Scientist: The target is phosphoglycolate phosphatase from Actinomycetes.

Target sequence: MPLTVGFDLDLTLVDSADGIMVSMTEAFRQVGVTIEPEQLLPMIGLPLDVTIRTFVPEADVHEARRIYRDLYLTMGIPGTKPLPGAVEAIDAIHAHHGTVLVVSAKIESAVRAVLTHVGLPVDDVVGERYAETKGAALRERGADVYVGDHPGDMIGARSAGVYAIGVTTGTHDAVALREAGADAVFADLLDFPYWLDDFVGNPT

Starting nanobody, numbered sequentially: QVQLQESGGGLVQPGGSLRLSCAASGTFSFEYLVGWYRQAPGKERELVASISIVGRTYYAESVEGRFTISRDNVKNTLYLQMNSLKPEDTAMYYCRDESYGSWGQGTQVTVSS

Computed backbone of the complex, before any changes:
Amino acid sequence: MPLTVGFDLDLTLVDSADGIMVSMTEAFRQVGVTIEPEQLLPMIGLPLDVTIRTFVPEADVHEARRIYRDLYLTMGIPGTKPLPGAVEAIDAIHAHHGTVLVVSAKIESAVRAVLTHVGLPVDDVVGERYAETKGAALRERGADVYVGDHPGDMIGARSAGVYAIGVTTGTHDAVALREAGADAVFADLLDFPYWLDDFVGNPT
Amino acid sequence: QVQLQESGGGLVQPGGSLRLSCAASGTFSFEYLVGWYRQAPGKERELVASISIVGRTYYAESVEGRFTISRDNVKNTLYLQMNSLKPEDTAMYYCRDESYGSWGQGTQVTVSS
């Protein structure tokens, strides 16, 4: 049976929080907005424009977005590393002859740049998807499982009827992820290969 | 599932006022950015006003100075105070949680001549 597993990127496959916070804080500063970087942490995974419009006056939104996207390439990506278990999870899926999909709120070009930088061999990428539009992308790709760190990831997976795995590698705990609809919750992806062996051996 | 329910629409004379409300239900509250849109017959849905969790507001030029958006995080409710209403404000008004792209079902505002 063909297997397709989808993942969120930020705080699920990669440790990208510091790079995002540094890049965004500097972009906001250049348009005259000062924030505490920690205010951005729980917002990682939301659409870029929701984050920008939360703090930045409408007149400056376009400029803030442009500056952030430019700064992210030089300030954000270089320090980004795989999270524990990311490589093992991808290897396990490929060992079962499965397909690895990334569905992210991040623009596709930046997703691919991050994946290239960290060396993760992902088979397909869909960018600029969030919540229910993640669900639409998952249905279109025939995903069996979706893995994410944010309640919105669980909502997206549930909206598509896809098995929802939460990881507590972001800012949301297991209770929050289960309440949002997670079918299983892990501390990190090191547990994923063992779960996957059981999942494919006991389908339904 | 979050459901958004608008209320407060109706028929009003030019120069009159209405206060629209939007309540969110379920386990989720309004998050970082929420707003009001409107759609007049034969026109596209347009953003009227938005408010962020830190109080950043936006108003379309056509309503600035006449409409006031606010949110009550205790009641989990979004409001739109509409003053000095004009016939061109006639539309179906929708609330939206921009964080998740959720829409309400809408409430009709009609400003009669």

Colleague: Every structure and change in binding here is predicted, not measured.

Scientist: Would a variant with V54M and S99M outcompete the starting design for the target?

Colleague: No, plausibly it would lose badly. The binder's Val54, in CDR2, rests on target Phe55, while its Ser99, in CDR3, grazes target Leu46, Val50 and Tyr130. With both methionines, no reliable binding pose emerges. The longer side chains may crowd the interface, but neither can be singled out.

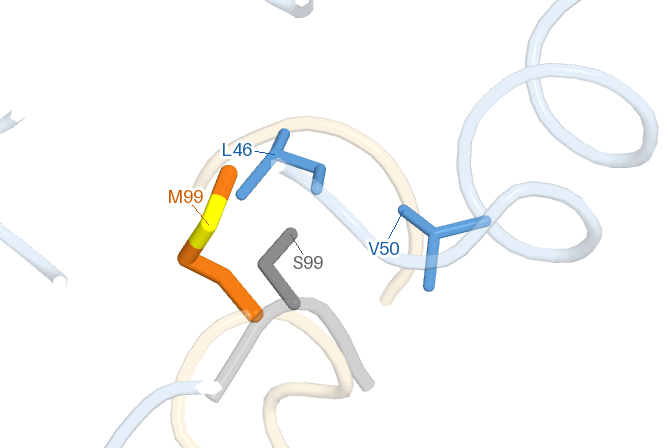
S99M overlaid on the earlier pose near target Leu46 and Val50, with the old side chain gray, the new one orange and target residues blue. Only one of the repeated predictions is pictured each time, with dashes for its possible hydrogen bonds; the description keeps to bonds found in a majority of the models.

Scientist: What is the expected affinity change for I53K with S99V?

Colleague: None to speak of, so the starting design remains the current lead. In CDR2, Ile53 brushes target Thr54, and lysine adds only a light touch on target Met43. Val99 sits more snugly than serine against the target's hydrophobic Leu46 and Val50, yet the pair brings no net gain.

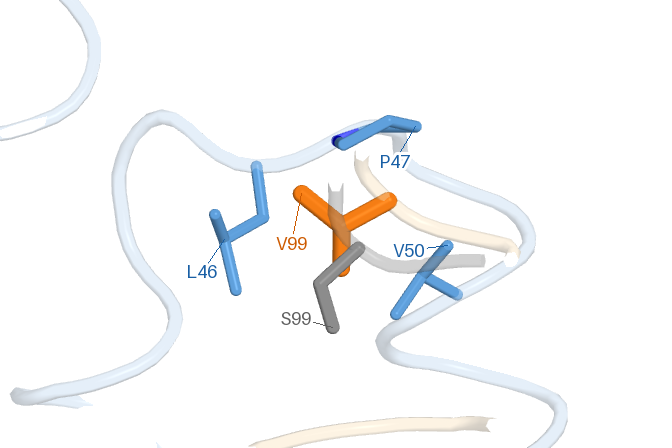
S99V beside target Leu46, Pro47 and Val50.

Scientist: Can you tell me whether Y32H with R56L damages the interface?

Colleague: No, predicted binding benefits, and this becomes the current lead. In CDR1, Tyr32 lies against target Met43 and Leu46, whereas histidine meets Pro42 and Met43. In CDR2, Arg56 hydrogen-bonds to the backbone of target Phe55 and contacts Phe55 and Pro57. Leucine gives up that bond but keeps both contacts and adds target Val56. A nonpolar side chain may suit this greasy stretch, though either mutation could be responsible.

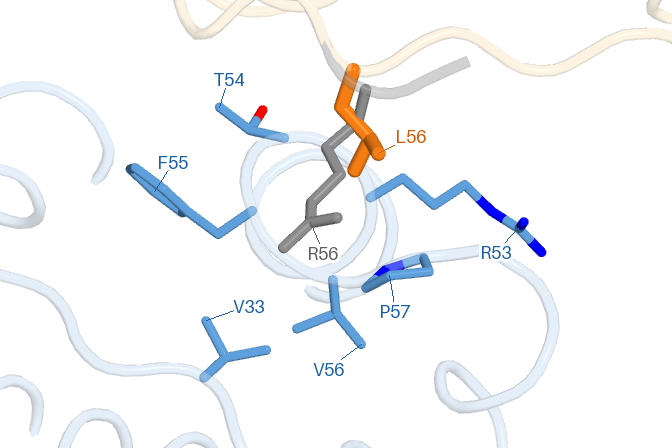
R56L beside target Phe55, Val56 and Pro57.

Scientist: If we swap in F28Q and I53M, does the binder hold on any differently?

Colleague: Not really; the predicted hold is much as before, so neither is kept. The binder's Phe28, in CDR1, lies against target Pro151, Glu179 and Ala180, while glutamine only skims Pro151. Met53 makes fuller contact than isoleucine, with target Thr54 and Phe55. Binder Tyr100 also gains target Ile155, and binder His32 loses Pro42. Gains and losses may cancel.

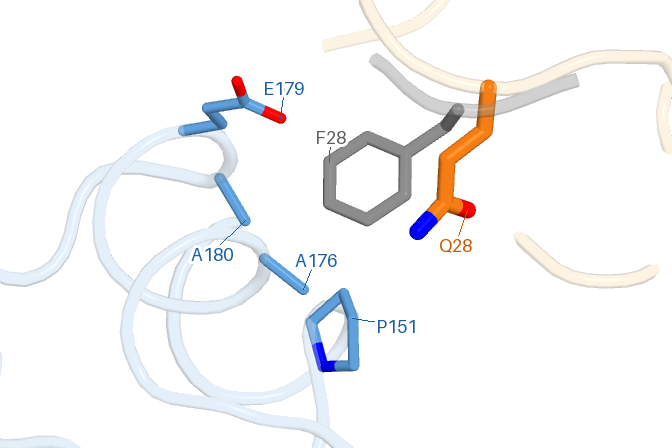
F28Q near target Pro151, Glu179 and Ala180.

Scientist: If the binder carried Y100K, would its binding get stronger?

Colleague: No, it is predicted to weaken, so the tyrosine stays. This CDR3 ring rests on target Pro151, whereas lysine only grazes target Tyr130 and Ile155. A flexible, charged chain is probably a poor substitute for a flat aromatic face against proline.

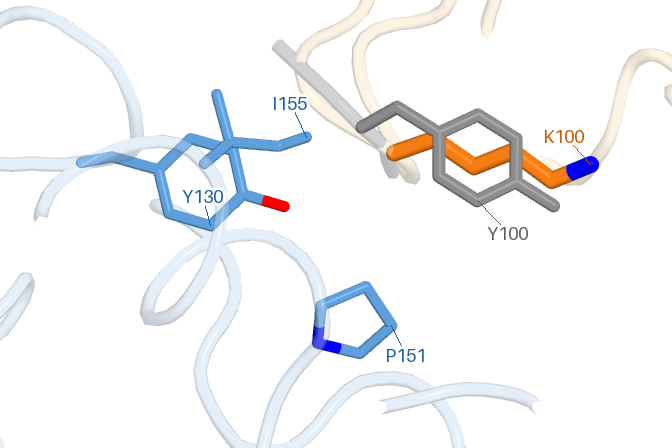
Y100K near target Tyr130, Pro151 and Ile155.

Scientist: Would S52R with Y100R outcompete the current lead?

Colleague: No, plausibly it would lose by a wide margin. The binder's Ser52, in CDR2, nestles against target Thr54 and hydrogen-bonds to its backbone. This variant replaces both that serine and the ring on target Pro151 with long, charged side chains, and has no dependable pose. Either change could be the cause.

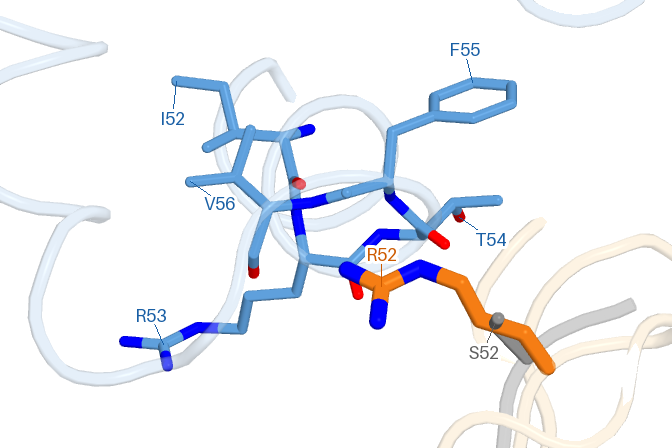
S52R overlaid on the earlier pose near target Arg53, Thr54 and Phe55.

Scientist: What affinity change is expected from I53K alone?

Colleague: An increase, making this the current lead. Where isoleucine only brushes target Thr54, lysine settles against it. Binder Tyr100 picks up target Ile155, while binder His32 loses Pro42. Lysine's hydrocarbon stem may supply the packing while its charge stays in water. Similar shifts accompany Met53 without a net gain, though, so the contacts explain this only partly. The earlier, neutral I53K variant differs in carrying S99V and lacking Y32H and R56L.

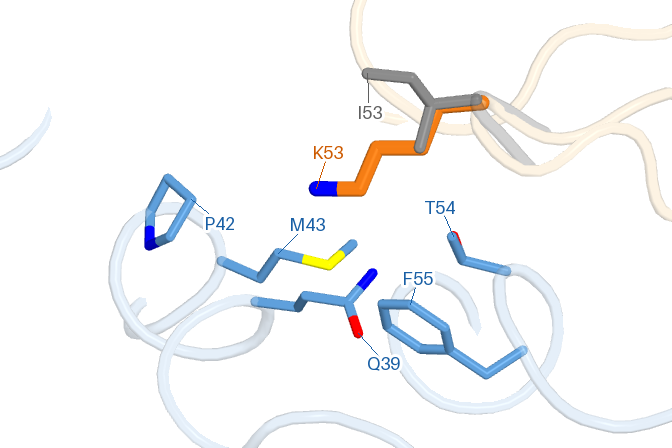
I53K near target Met43, Thr54 and Phe55.

Scientist: Does S52Q damage the interface?

Colleague: Yes, predicted binding suffers severely. Serine's short hydroxyl reaches the backbone of target Thr54 at close range. Glutamine can also form hydrogen bonds, but it yields no credible pose, probably because it is too long for that space.

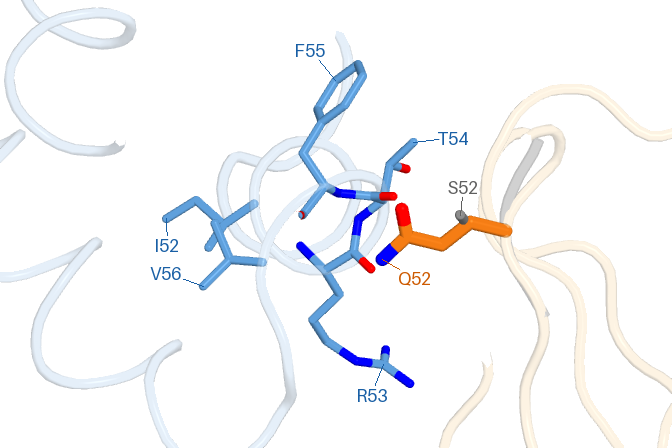
S52Q overlaid on the earlier pose near target Arg53, Thr54 and Phe55.

Scientist: With Y58H swapped in, does the binder hold on differently?

Colleague: Yes, it loses some hold in the prediction. The binder's Tyr58, in CDR2, lies against target Glu58. Histidine keeps that contact, adds target Arg53 and Pro57, and hydrogen-bonds to Glu58 and the Arg53 backbone. Binder Glu98 gains target Val50, and binder Ser99 forms a backbone hydrogen bond with target Tyr130. However, binder Val54 comes off target Phe55. That loss may matter, but the contacts don't clearly explain the decline.

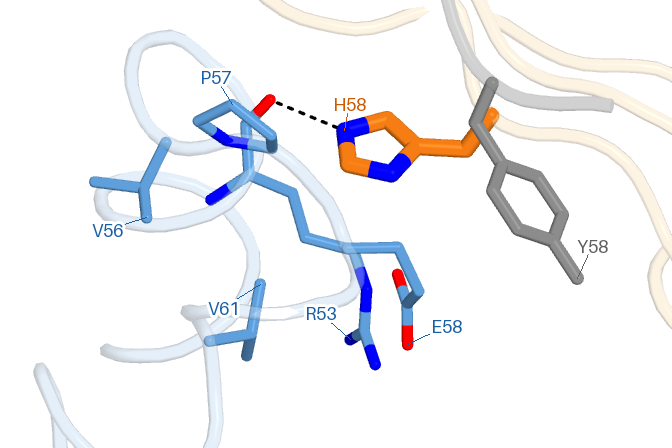
Y58H beside target Arg53, Pro57 and Glu58.

Scientist: Would S52L make binding stronger?

Colleague: No, it is expected to weaken sharply. Leucine cannot make serine's side-chain hydrogen bond to the backbone of target Thr54, and it adds bulk where the chains probably sit close. No convincing complex emerges.

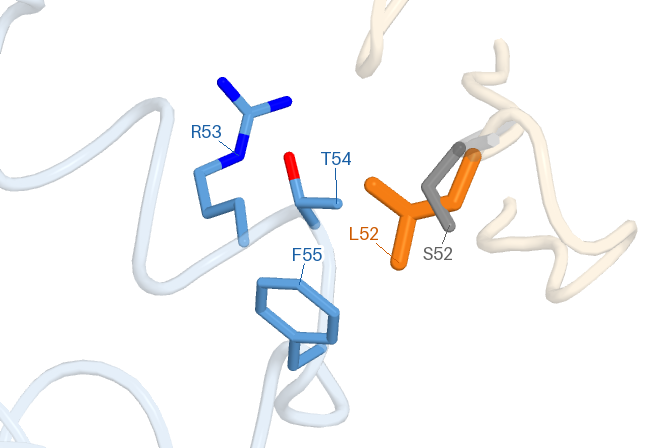
S52L overlaid on the earlier pose near target Arg53, Thr54 and Phe55.

Scientist: Would the S52K variant outcompete the current lead?

Colleague: No, plausibly it would fall far behind. Lysine can donate a hydrogen bond, but from much farther out than serine, so it is presumably ill placed for the backbone of target Thr54. Its pose is too uncertain to read contacts from.

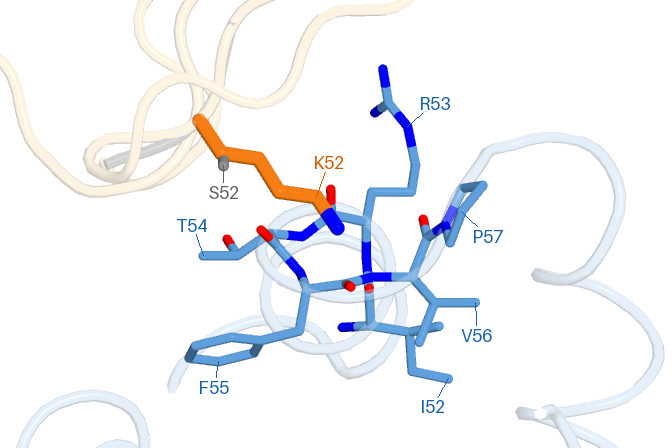
S52K overlaid on the earlier pose near target Arg53, Thr54 and Phe55.

Scientist: What is the expected affinity change for L33V?

Colleague: A large decrease. The binder's Leu33, in CDR1, sits against target Val50 and Arg53. Valine keeps both and adds target Thr54. Binder Val54 also reaches Thr54, and binder Glu98 forms a salt bridge with target Arg53. Those contacts don't account for the drop. Perhaps the shorter, beta-branched valine fills the space less well.

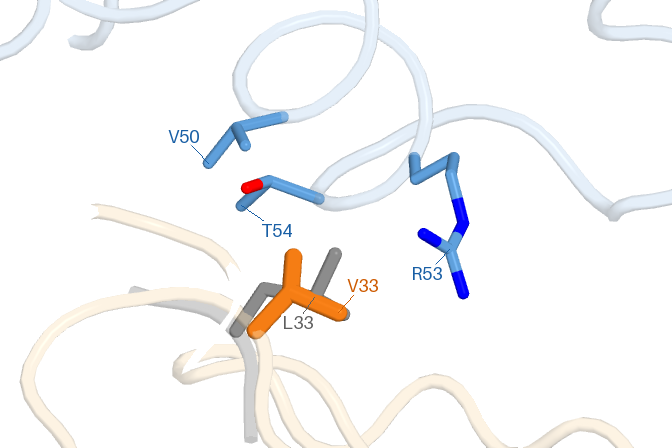
L33V beside target Val50, Arg53 and Thr54.

Scientist: Can you tell me whether S52N with Y58F harms the interface?

Colleague: Yes, binding likely suffers greatly, with no trustworthy pose predicted. Asparagine puts a larger amide in place of the hydroxyl bonded to target Thr54, and phenylalanine removes the hydroxyl from the ring beside target Glu58. The other Ser52 variants make asparagine the likelier cause, but the two aren't tested separately.

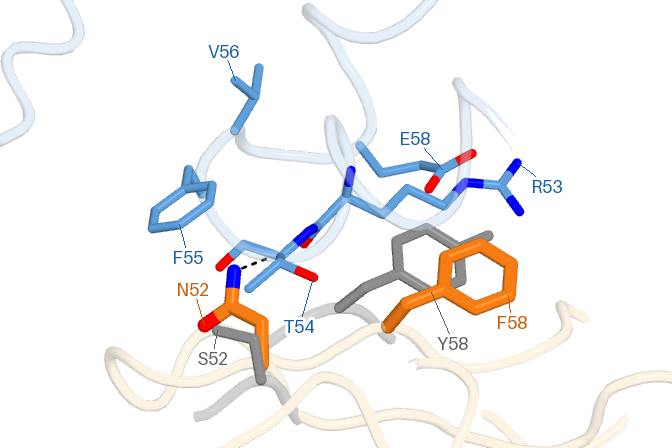
S52N and Y58F near target Thr54, Phe55 and Glu58.

Scientist: If we swap in S52I, does the hold change?

Colleague: Yes, the predicted hold is far weaker. Isoleucine branches right beside the binder's backbone and has no hydroxyl to offer target Thr54. No clear pose results, again suggesting that this spot has little spare room.

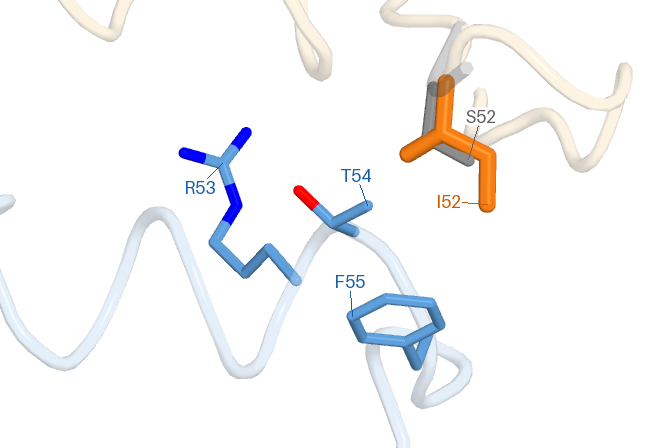
S52I overlaid on the earlier pose near target Arg53, Thr54 and Phe55.

Scientist: If the binder carried L33W, would binding strengthen?

Colleague: No, it would weaken greatly by this prediction. Tryptophan's rigid double ring may not fit where leucine meets target Val50 and Arg53, and the model finds no reliable placement. With valine also faring poorly, shape seems to matter here as well as hydrophobicity.

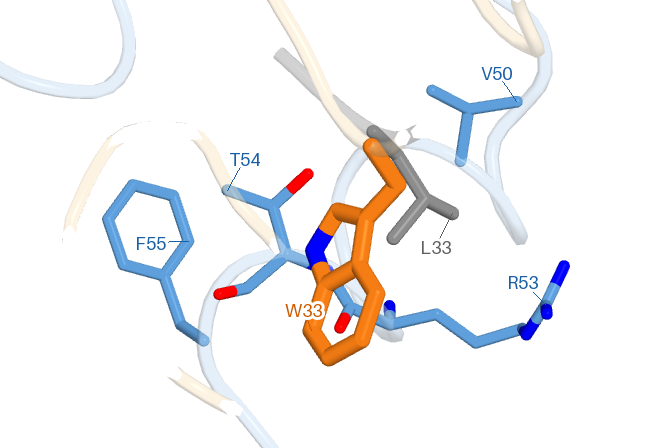
L33W overlaid on the earlier pose near target Val50, Arg53 and Thr54.

Scientist: Would L33V with Y100R outcompete the current lead?

Colleague: No, plausibly it would lose heavily. In the current lead, binder Tyr100 lies against target His150, Gly152 and Ile155. Replacing that ring with arginine while shortening the leucine on target Val50 and Arg53 leaves no dependable pose. L33V is already very costly alone, so arginine's share is unknown.

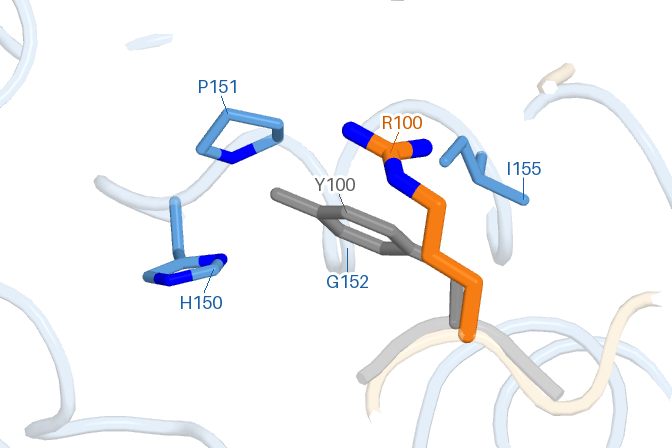
Y100R overlaid on the earlier pose near target His150, Gly152 and Ile155.

Scientist: Which design comes out best overall?

Colleague: The one carrying Y32H, I53K and R56L. It is predicted to bind far better than the start, with a confidently modelled interface.

Final sequence: QVQLQESGGGLVQPGGSLRLSCAASGTFSFEHLVGWYRQAPGKERELVASISKVGLTYYAESVEGRFTISRDNVKNTLYLQMNSLKPEDTAMYYCRDESYGSWGQGTQVTVSS

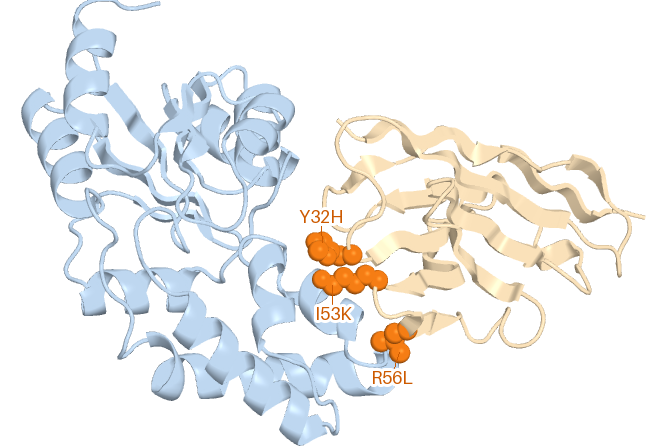
The final complex, with the target pale blue, the binder pale orange and side chains that differ from the start as orange spheres.

Scientist: What does this target want from a binder?

Colleague: The predictions favor a close fit around target Val50 through Glu58. They favor the binder's small Ser52, hydrogen-bonded to the Thr54 backbone, and the medium-sized, hydrophobic Leu33 against Val50 and Arg53. Binder Lys53 suits target Thr54, binder Val54 and Leu56 cover the nonpolar Phe55 to Pro57 stretch, and tyrosine is preferred to histidine beside target Glu58. Binder His32 meets target Met43 and Leu46, though its benefit can't be separated from that of Leu56.

On the patch from target His150 to Ile155, they favor the binder's aromatic Tyr100, with Phe28 nearby apparently more replaceable. They argue against enlarging binder position 52, against valine or tryptophan at 33, against lysine at 100 and against pairing methionines at 54 and 99. Extra contacts or hydrogen bonds alone don't ensure better predicted binding.